A nanobody against the copper binding protein CusF

The surface our binder covers on CusF, a copper binding protein from Klebsiella, is a patch of strands and their neighbouring loops. It presents methionines, a tryptophan, a proline and a tyrosine for nonpolar packing, along with polar groups that can form hydrogen bonds. Every structure and outcome we look at is computed, and none is measured in an experiment.

Here is the target: MNRQDDTVTTYSANGVIKTWRDNSVSIAHSPVAQLNWPAMTMNFALDDYQGEKLAAGQQVNFTFRQTDSGYALVSITAQ

And here is the starting nanobody: QLQLVESGGGLVQPGGSLRLSCEASGSISSIDGMAWYRQAPGKQRELVAWISSGGDTDYADSVKGRFTISRDNAKNTVYLQMNSLRPEDTAIYYCAAVDIIGNLPVFHWGKGTPVTVSS

Predicted structure:
Amino acid sequence: MNRQDDTVTTYSANGVIKTWRDNSVSIAHSPVAQLNWPAMTMNFALDDYQGEKLAAGQQVNFTFRQTDSGYALVSITAQ
Amino acid sequence: QLQLVESGGGLVQPGGSLRLSCEASGSISSIDGMAWYRQAPGKQRELVAWISSGGDTDYADSVKGRFTISRDNAKNTVYLQMNSLRPEDTAIYYCAAVDIIGNLPVFHWGKGTPVTVSS
């Protein structure tokens, strides 16, 4: 079982929380240079996230990783 | 199905100007934004300029004040006005359209238009 891998690439970004749902969070983020992404509003899965829920409108720093079906939140903190 | 066709590249002297065009065609009705990227020899492709469907723009620091992205919504065409060109702007310039489908950004790329800035 090819599970938790210490070499899994984690990306860093900042942005504003738009919506925090049961299983995902929508964040309007600044460009992500590691992925060559422009500023976008993206959904991040919460399947692996075990921290506190944050409020819509909060400015945050966060990390995420790629999954088979999209992207998942790893960590998030209010700025 | 979505096609992007770039035009306007060429050879120009330092200090010169070029205007790139990118026309999107096909039946994709929802595009979240369009961008210009560039790739110089031996370097990774980098974001140059972005324009969202709502009209917000952003630029790489290296081109701010010299390049302007604009969009003709009726034609699904994005432009890149490049002024005060420098030799380090030499690259293949790629148009991209970005559509966020579910949880994934989907990038559609043009074939690129070369720009050479040289004496």

Residues are numbered sequentially along each chain, with no antibody numbering scheme. At the start, the binder's framework residues Tyr37, Arg45 and Leu47 hydrogen bond to target Asn36, while Leu47 and CDR2's Trp50 rest against target Pro38. From CDR3, Ile100, Pro105 and Phe107 together cover target Trp37, Pro38, Met40 and Met42, and Leu104 reaches target Gly70 and Tyr71. Each candidate is made by editing the running best binder and is compared with it.

1. We begin with M34V, in CDR1, where Met34 makes no lasting contact with the target. In the complex, this edit is predicted to enhance affinity, and we carry it forward. Val34 also stays off the target, but binder Trp50 now presses against target Met40. The effect is presumably indirect, with the smaller side chain letting its neighbours settle differently.

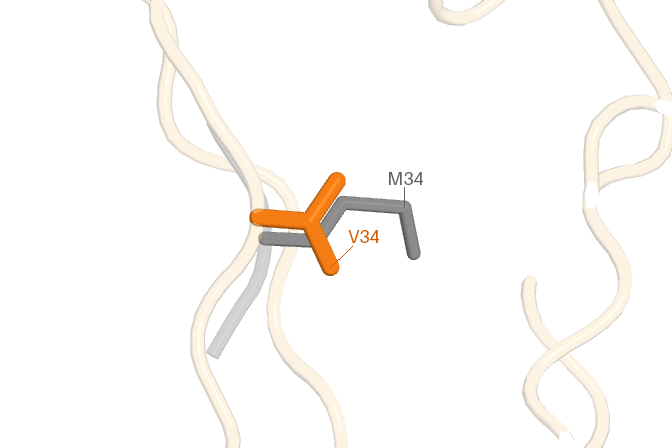
M34V has no target residue near enough to draw; in these close-ups the old side chain is gray, the new one orange and target residues blue. Here and below, any dashes link polar atoms that lie close in one sampled model; the text counts only contacts that most of the models share.

2. Next is L104P, at a CDR3 leucine now lying against target Ser69, Gly70 and Tyr71. Predicted binding is sharply down against the running best. Proline keeps only the Tyr71 contact, so its short ring probably covers too little of that loop, and it may also constrain the binder's backbone.

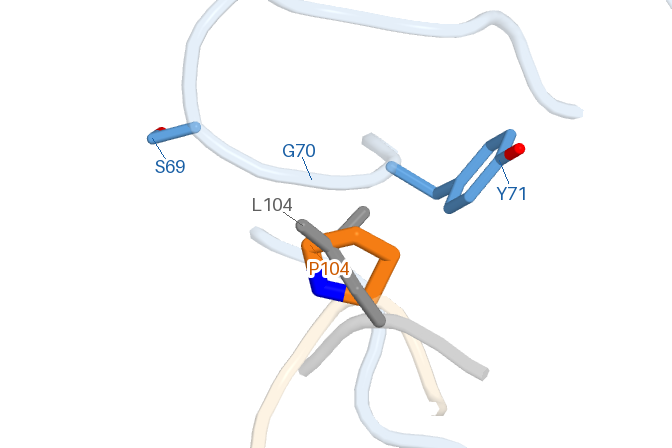
L104P beside target Ser69, Gly70 and Tyr71.

3. I31L/L104R changes that same leucine together with CDR1's Ile31, which has no regular target partner. If we introduce both, we see tighter predicted binding, and this candidate becomes the running best. Leu31 stays off the interface, while Arg104 rests on target Gly70 and hydrogen bonds to the backbone of Thr67 and Asp68. Arginine suits exposed carbonyls, a plausible explanation, though we cannot separate the two edits.

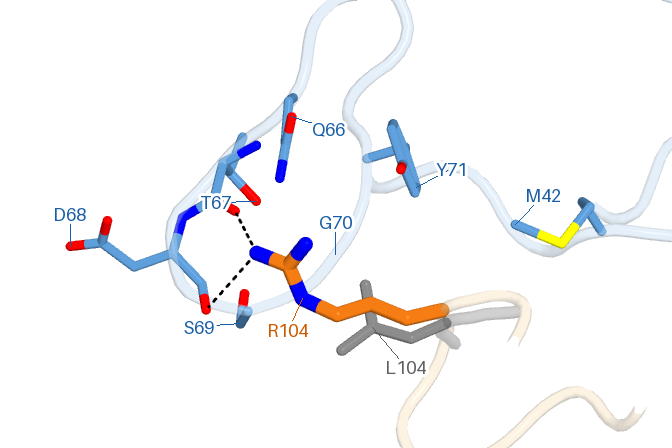
L104R with target Met42 and the stretch from Gln66 to Tyr71.

4. P105L replaces a CDR3 proline nestled among target Trp37, Met40, Met42 and Tyr71. The variant is predicted to reduce affinity greatly. Leucine keeps Trp37 and Met40 and adds a backbone hydrogen bond to Tyr71, but the packing on Met42 and Tyr71 goes, and binder Phe107 leaves target Pro38. The compact ring seems to fit here better than a larger, branched chain.

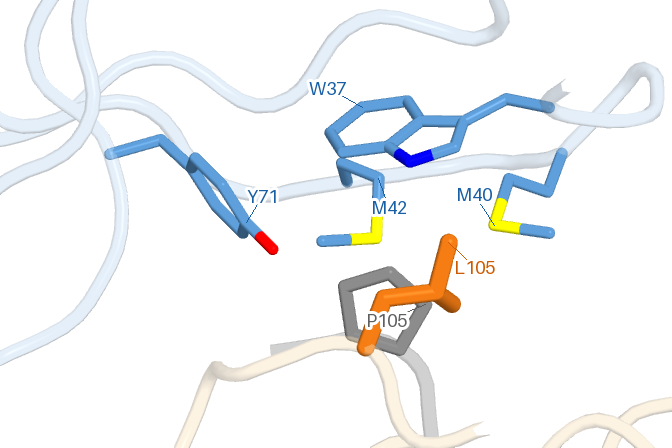
P105L among target Trp37, Met40, Met42 and Tyr71.

5. G54D takes us to a CDR2 glycine with no persistent target contact. Computed binding is essentially flat against the running best, so we keep glycine. Aspartate finds no partner either, which probably explains why the added charge matters little.

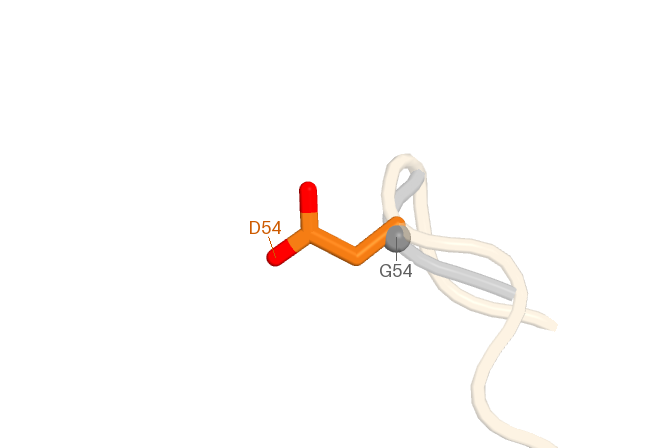
G54D, with no target residue close enough to show.

6. Now consider W50V/R104Y. Binder Trp50 covers target Pro38 and Met40 and hydrogen bonds to the Ala39 backbone, while Arg104 holds target Thr67, Asp68 and Gly70. With these edits, we see looser predicted binding. Tyr104 bonds to the backbone of those same residues and lies along Ser69 to Tyr71, and binder Leu47 gains target Pro31. Val50, however, keeps only Pro38. Losing the broad indole may outweigh the new contacts, but either edit could be costly.

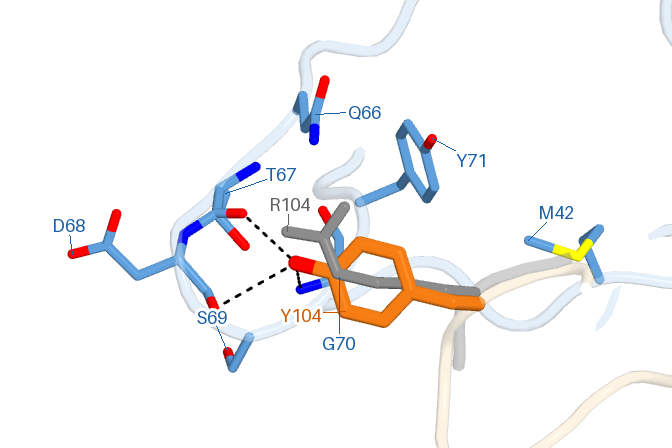
R104Y alongside target Met42 and Gln66 through Tyr71.

7. N103P removes a CDR3 asparagine that hydrogen bonds to target Asn43. This is modelled as an affinity-reducing change. Proline sits against target Ser69 and Gly70 instead, and the bond is gone. The position may need a hydrogen bond donor, which proline cannot supply.

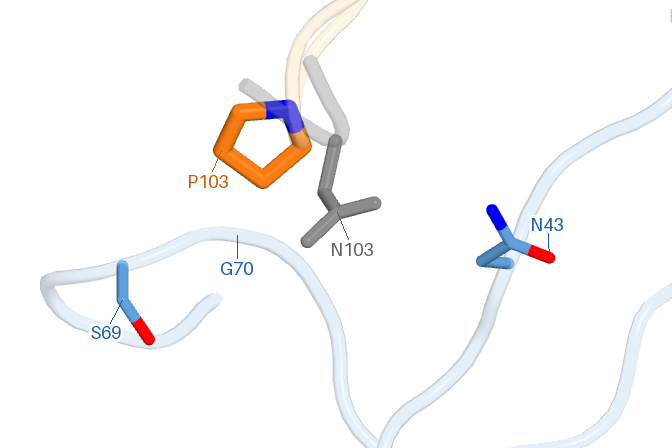
N103P near target Asn43, Ser69 and Gly70.

8. D58E/P105A alters CDR2's Asp58, which only grazes target Pro31, and the proline seated among target Trp37, Met40, Met42 and Tyr71. Predicted binding is about level, and the running best stays. Ala105 retains only Met42, binder Phe107 loses target Pro38, and Arg104 comes off target Gly70. In exchange, Glu58 bonds to the target's Ala39 backbone, binder Gly102 bonds to target Asn43, and binder Asn103 gains target Ala45 and a backbone bond with Tyr71. The gains and losses may simply cancel.

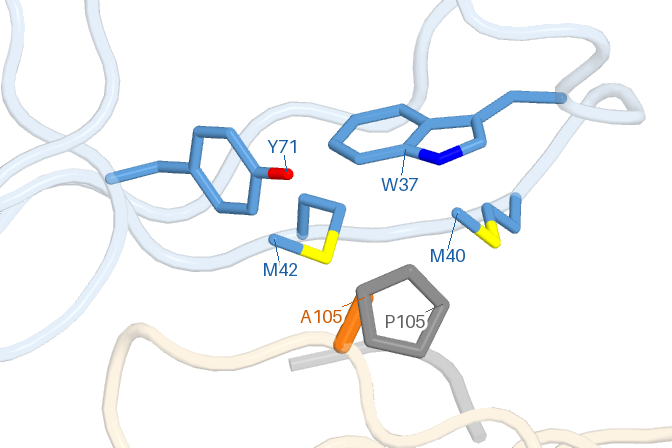
P105A with target Trp37, Met40, Met42 and Tyr71.

9. W50P/R104K returns to the tryptophan over target Pro38 to Met40 and the arginine bonded to target Thr67 and Asp68. If we introduce this pair, computed binding loosens. Pro50 merely brushes Pro38 and Ala39, and Lys104 touches Ser69 and Gly70 but bonds only to Asp68. Binder Leu47 and Val98 pick up target Pro31 and Pro38, respectively. Both edits give up a hydrogen bond, so both may contribute.

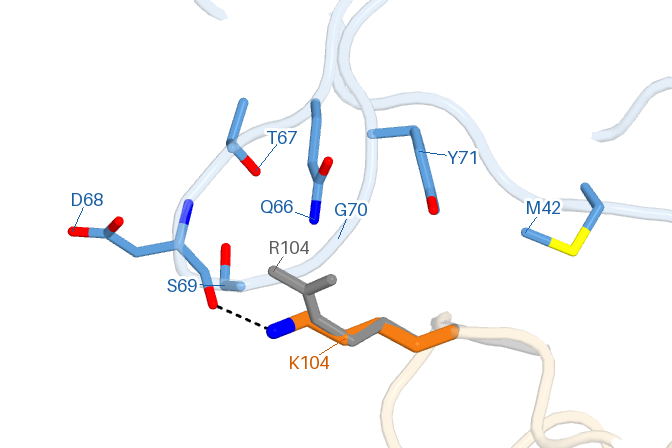
R104K facing target Met42 and Gln66 through Tyr71.

10. D58K reverses the charge of the aspartate at the fringe of target Pro31. The variant is predicted to lower affinity. Lysine hardly reaches target Ala39, and binder Trp50 loses its hold on target Met40. The long, positive side chain may unsettle the nearby tryptophan while offering little itself.

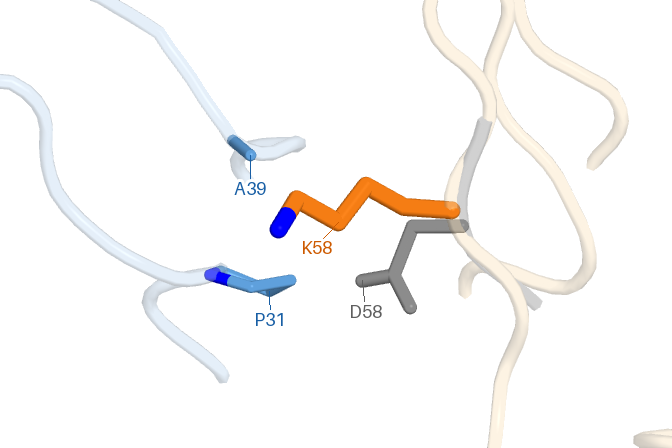
D58K near target Pro31 and Ala39.

11. N103T puts threonine in place of the asparagine bonded to target Asn43. Predicted binding is up, making this the running best. Thr103 lies against target Asn43, Phe44 and Ala45, pairs backbone to backbone with Tyr71, and also bonds to that backbone through its side chain. Binder Gly102 gains a backbone bond to Asn43. Threonine seems to serve both sides, offering a methyl for packing and a hydroxyl for bonding.

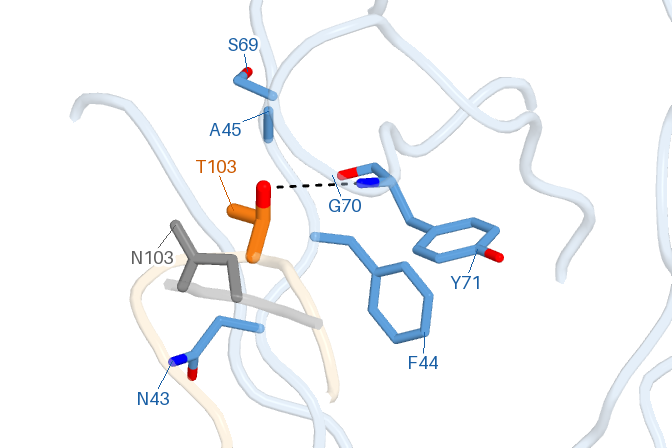
N103T with target Asn43 to Ala45 and Ser69 to Tyr71.

12. G102H adds a side chain to that CDR3 glycine whose backbone now bonds to target Asn43. What we see is much looser predicted binding. Histidine only skims Asn43, and binder Thr103 loses target Ala45 and its side-chain bond to Tyr71, bonding to the Ser69 backbone instead. The loop probably needs glycine's small size or flexibility to sit closely.

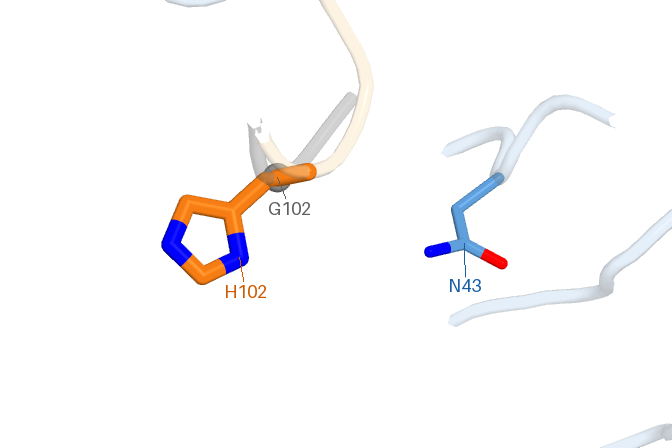
G102H next to target Asn43.

13. R104F replaces an arginine that, in the current running best, only lightly touches target Ser69 and Gly70. This is computed to be a strongly affinity-reducing change. Yet phenylalanine rests against Ser69, Gly70 and Tyr71, so the contacts do not explain the loss. Arginine's charge or polarity may matter near target Asp68.

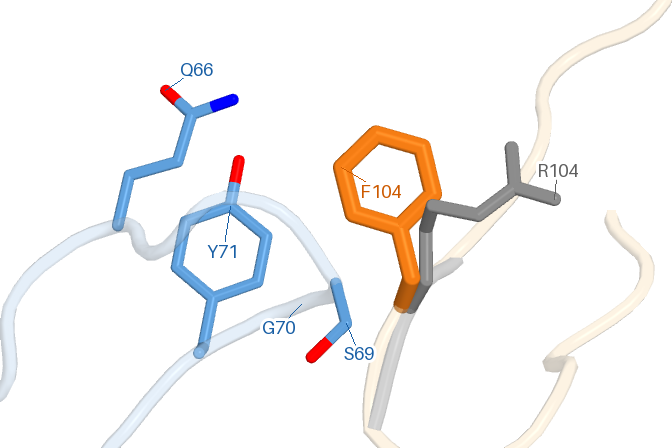
R104F beside target Gln66, Ser69, Gly70 and Tyr71.

14. P105S brings a hydroxyl to where proline meets target Trp37, Met40, Met42 and Tyr71. Modelled binding is far down against the running best. The binder shifts on the target, with serine touching Met42 and bonding to the Asn43 backbone. Binder Phe107 gains both methionines, but Ile100 loses Met42, and Leu47 and Gly102 lose their bonds to target Asn36 and Asn43. A small polar residue seems a poor anchor for this nonpolar patch.

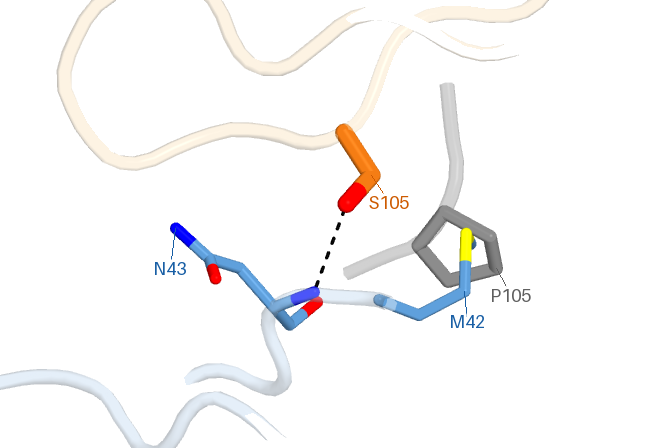
P105S near target Met42 and Asn43, with the old binder laid onto the new pose.

15. T103L exchanges the threonine that bridges target Asn43, Phe44 and Ala45 to Tyr71. If we make this edit, we get looser predicted binding. Leucine keeps Asn43 and Phe44 but loses Ala45 and the bonds to Tyr71. Elsewhere, binder Ile100 gains target Met40, and Trp50 stops packing against target Ala39. Nonpolar bulk apparently cannot replace threonine's hydrogen bonding.

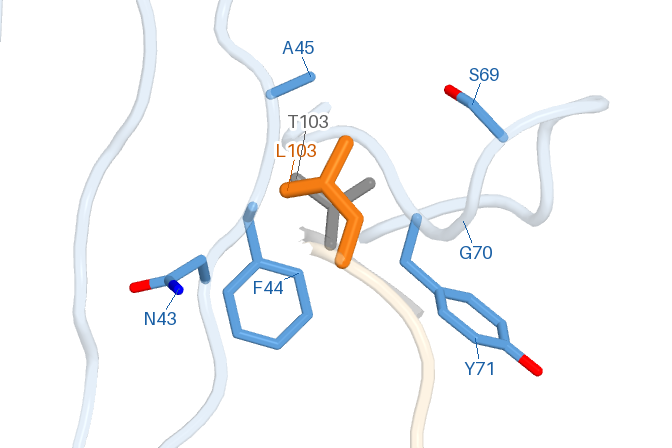
T103L with target Asn43 to Ala45 and Ser69 to Tyr71.

16. I100L swaps a CDR3 isoleucine resting on target Met42 for its isomer. The variant is predicted to cut affinity steeply. Leucine still touches Met42, but binder Gly102 loses its bond to target Asn43, and Thr103 leaves target Asn43 and Phe44 while gaining a bond to the Ser69 backbone. Isoleucine's branch near the backbone may hold this loop in shape.

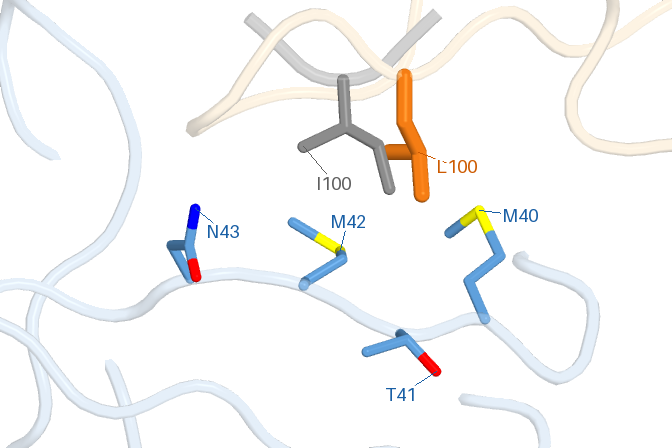
I100L beside target Met40 through Asn43.

17. D58Y/T103G edits the aspartate skirting target Pro31 and Ala39, and the threonine spanning target Asn43 to Ala45 and Tyr71. Predicted binding falls far below the running best. Tyr58 and binder Leu47 meet Pro31, and Arg104 gains target Gln66 and Thr67. But Gly103 makes only glancing contacts, and binder Leu47 and Gly102 lose their backbone bonds to the target. Removing threonine is a plausible cost, though this pair does not isolate it.

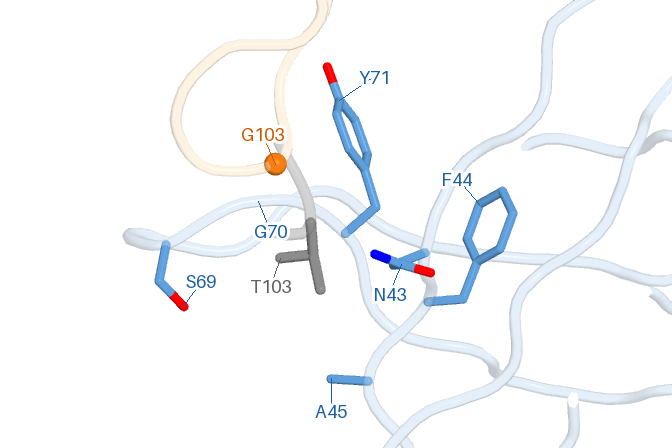
T103G with target Asn43 to Ala45 and Ser69 to Tyr71.

18. D58F changes only that aspartate, with its faint contacts to target Pro31 and Ala39. In the complex, the edit is expected to reduce affinity. Phenylalanine settles against Pro31 with nothing lost elsewhere, so the contacts leave this unexplained. This edge position may prefer an acidic side chain.

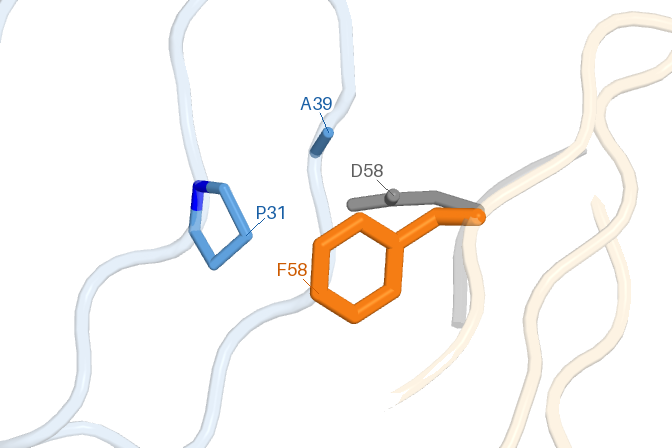
D58F near target Pro31 and Ala39.

19. I100L/R104S replaces the isoleucine on target Met42 and the arginine brushing target Ser69 and Gly70. With both introduced, we see far looser computed binding. Leu100 keeps Met42, and Ser104 scarcely reaches Ser69 to Tyr71. Binder Gly102 loses its bond to target Asn43, Thr103 trades target Phe44 for a bond to Ser69, and Trp50 loses packing on target Ala39. This resembles I100L alone, so serine's share is unclear.

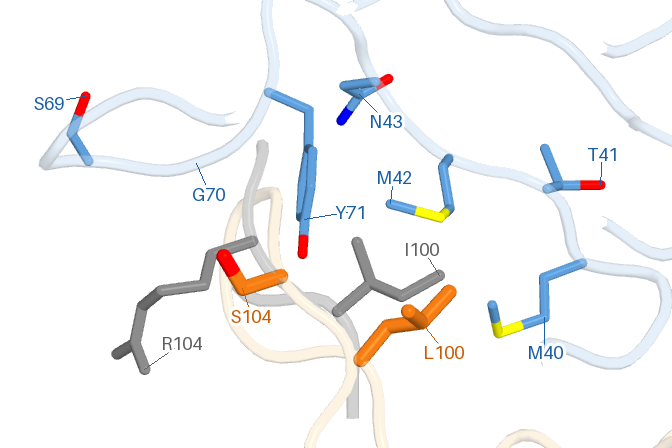
I100L/R104S with target Met40 to Asn43 and Ser69 to Tyr71.

The overall best is candidate 11, carrying I31L/M34V/N103T/L104R. It is predicted to bind far better than the start, and its interface is modelled with confidence.

Here is its sequence: QLQLVESGGGLVQPGGSLRLSCEASGSISSLDGVAWYRQAPGKQRELVAWISSGGDTDYADSVKGRFTISRDNAKNTVYLQMNSLRPEDTAIYYCAAVDIIGTRPVFHWGKGTPVTVSS

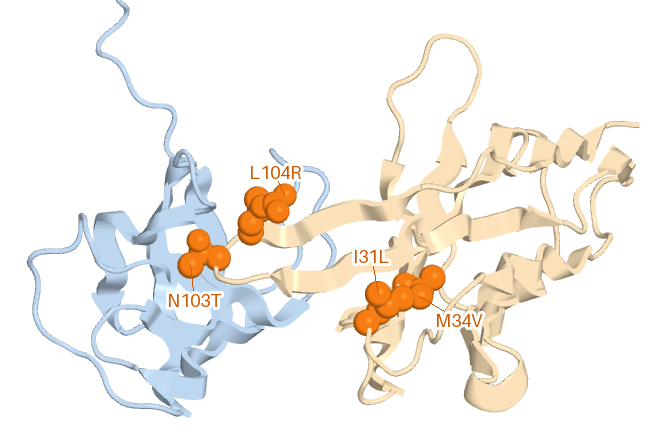
The whole final complex, with the target pale blue, the binder pale orange and side chains that differ from the start as orange spheres.

So what does CusF want from a binder? The predictions favor a design in which framework Tyr37, Arg45 and Leu47 hold target Asn36, while the aromatic Trp50 and Phe107 cover the stretch from target Trp37 to Met40. Away from the interface, they prefer valine to methionine at binder position 34.

In CDR3, they favor isoleucine at 100 against target Met42, glycine at 102 beside target Asn43, and threonine at 103 to combine packing with bonds to the target's Tyr71 backbone. Arginine is the best supported choice at 104, although its contacts vary, and compact proline suits the methionines and aromatic rings around 105.

They disfavor bulk at binder position 102, leucine at 100, leucine or proline at 103, proline or phenylalanine at 104, leucine or serine at 105, and lysine or phenylalanine at 58. Shrinking Trp50 also looks unfavorable, though we see it only in paired edits. Above all, the predictions favor keeping CDR3 seated against the target's strands over simply adding nonpolar contact.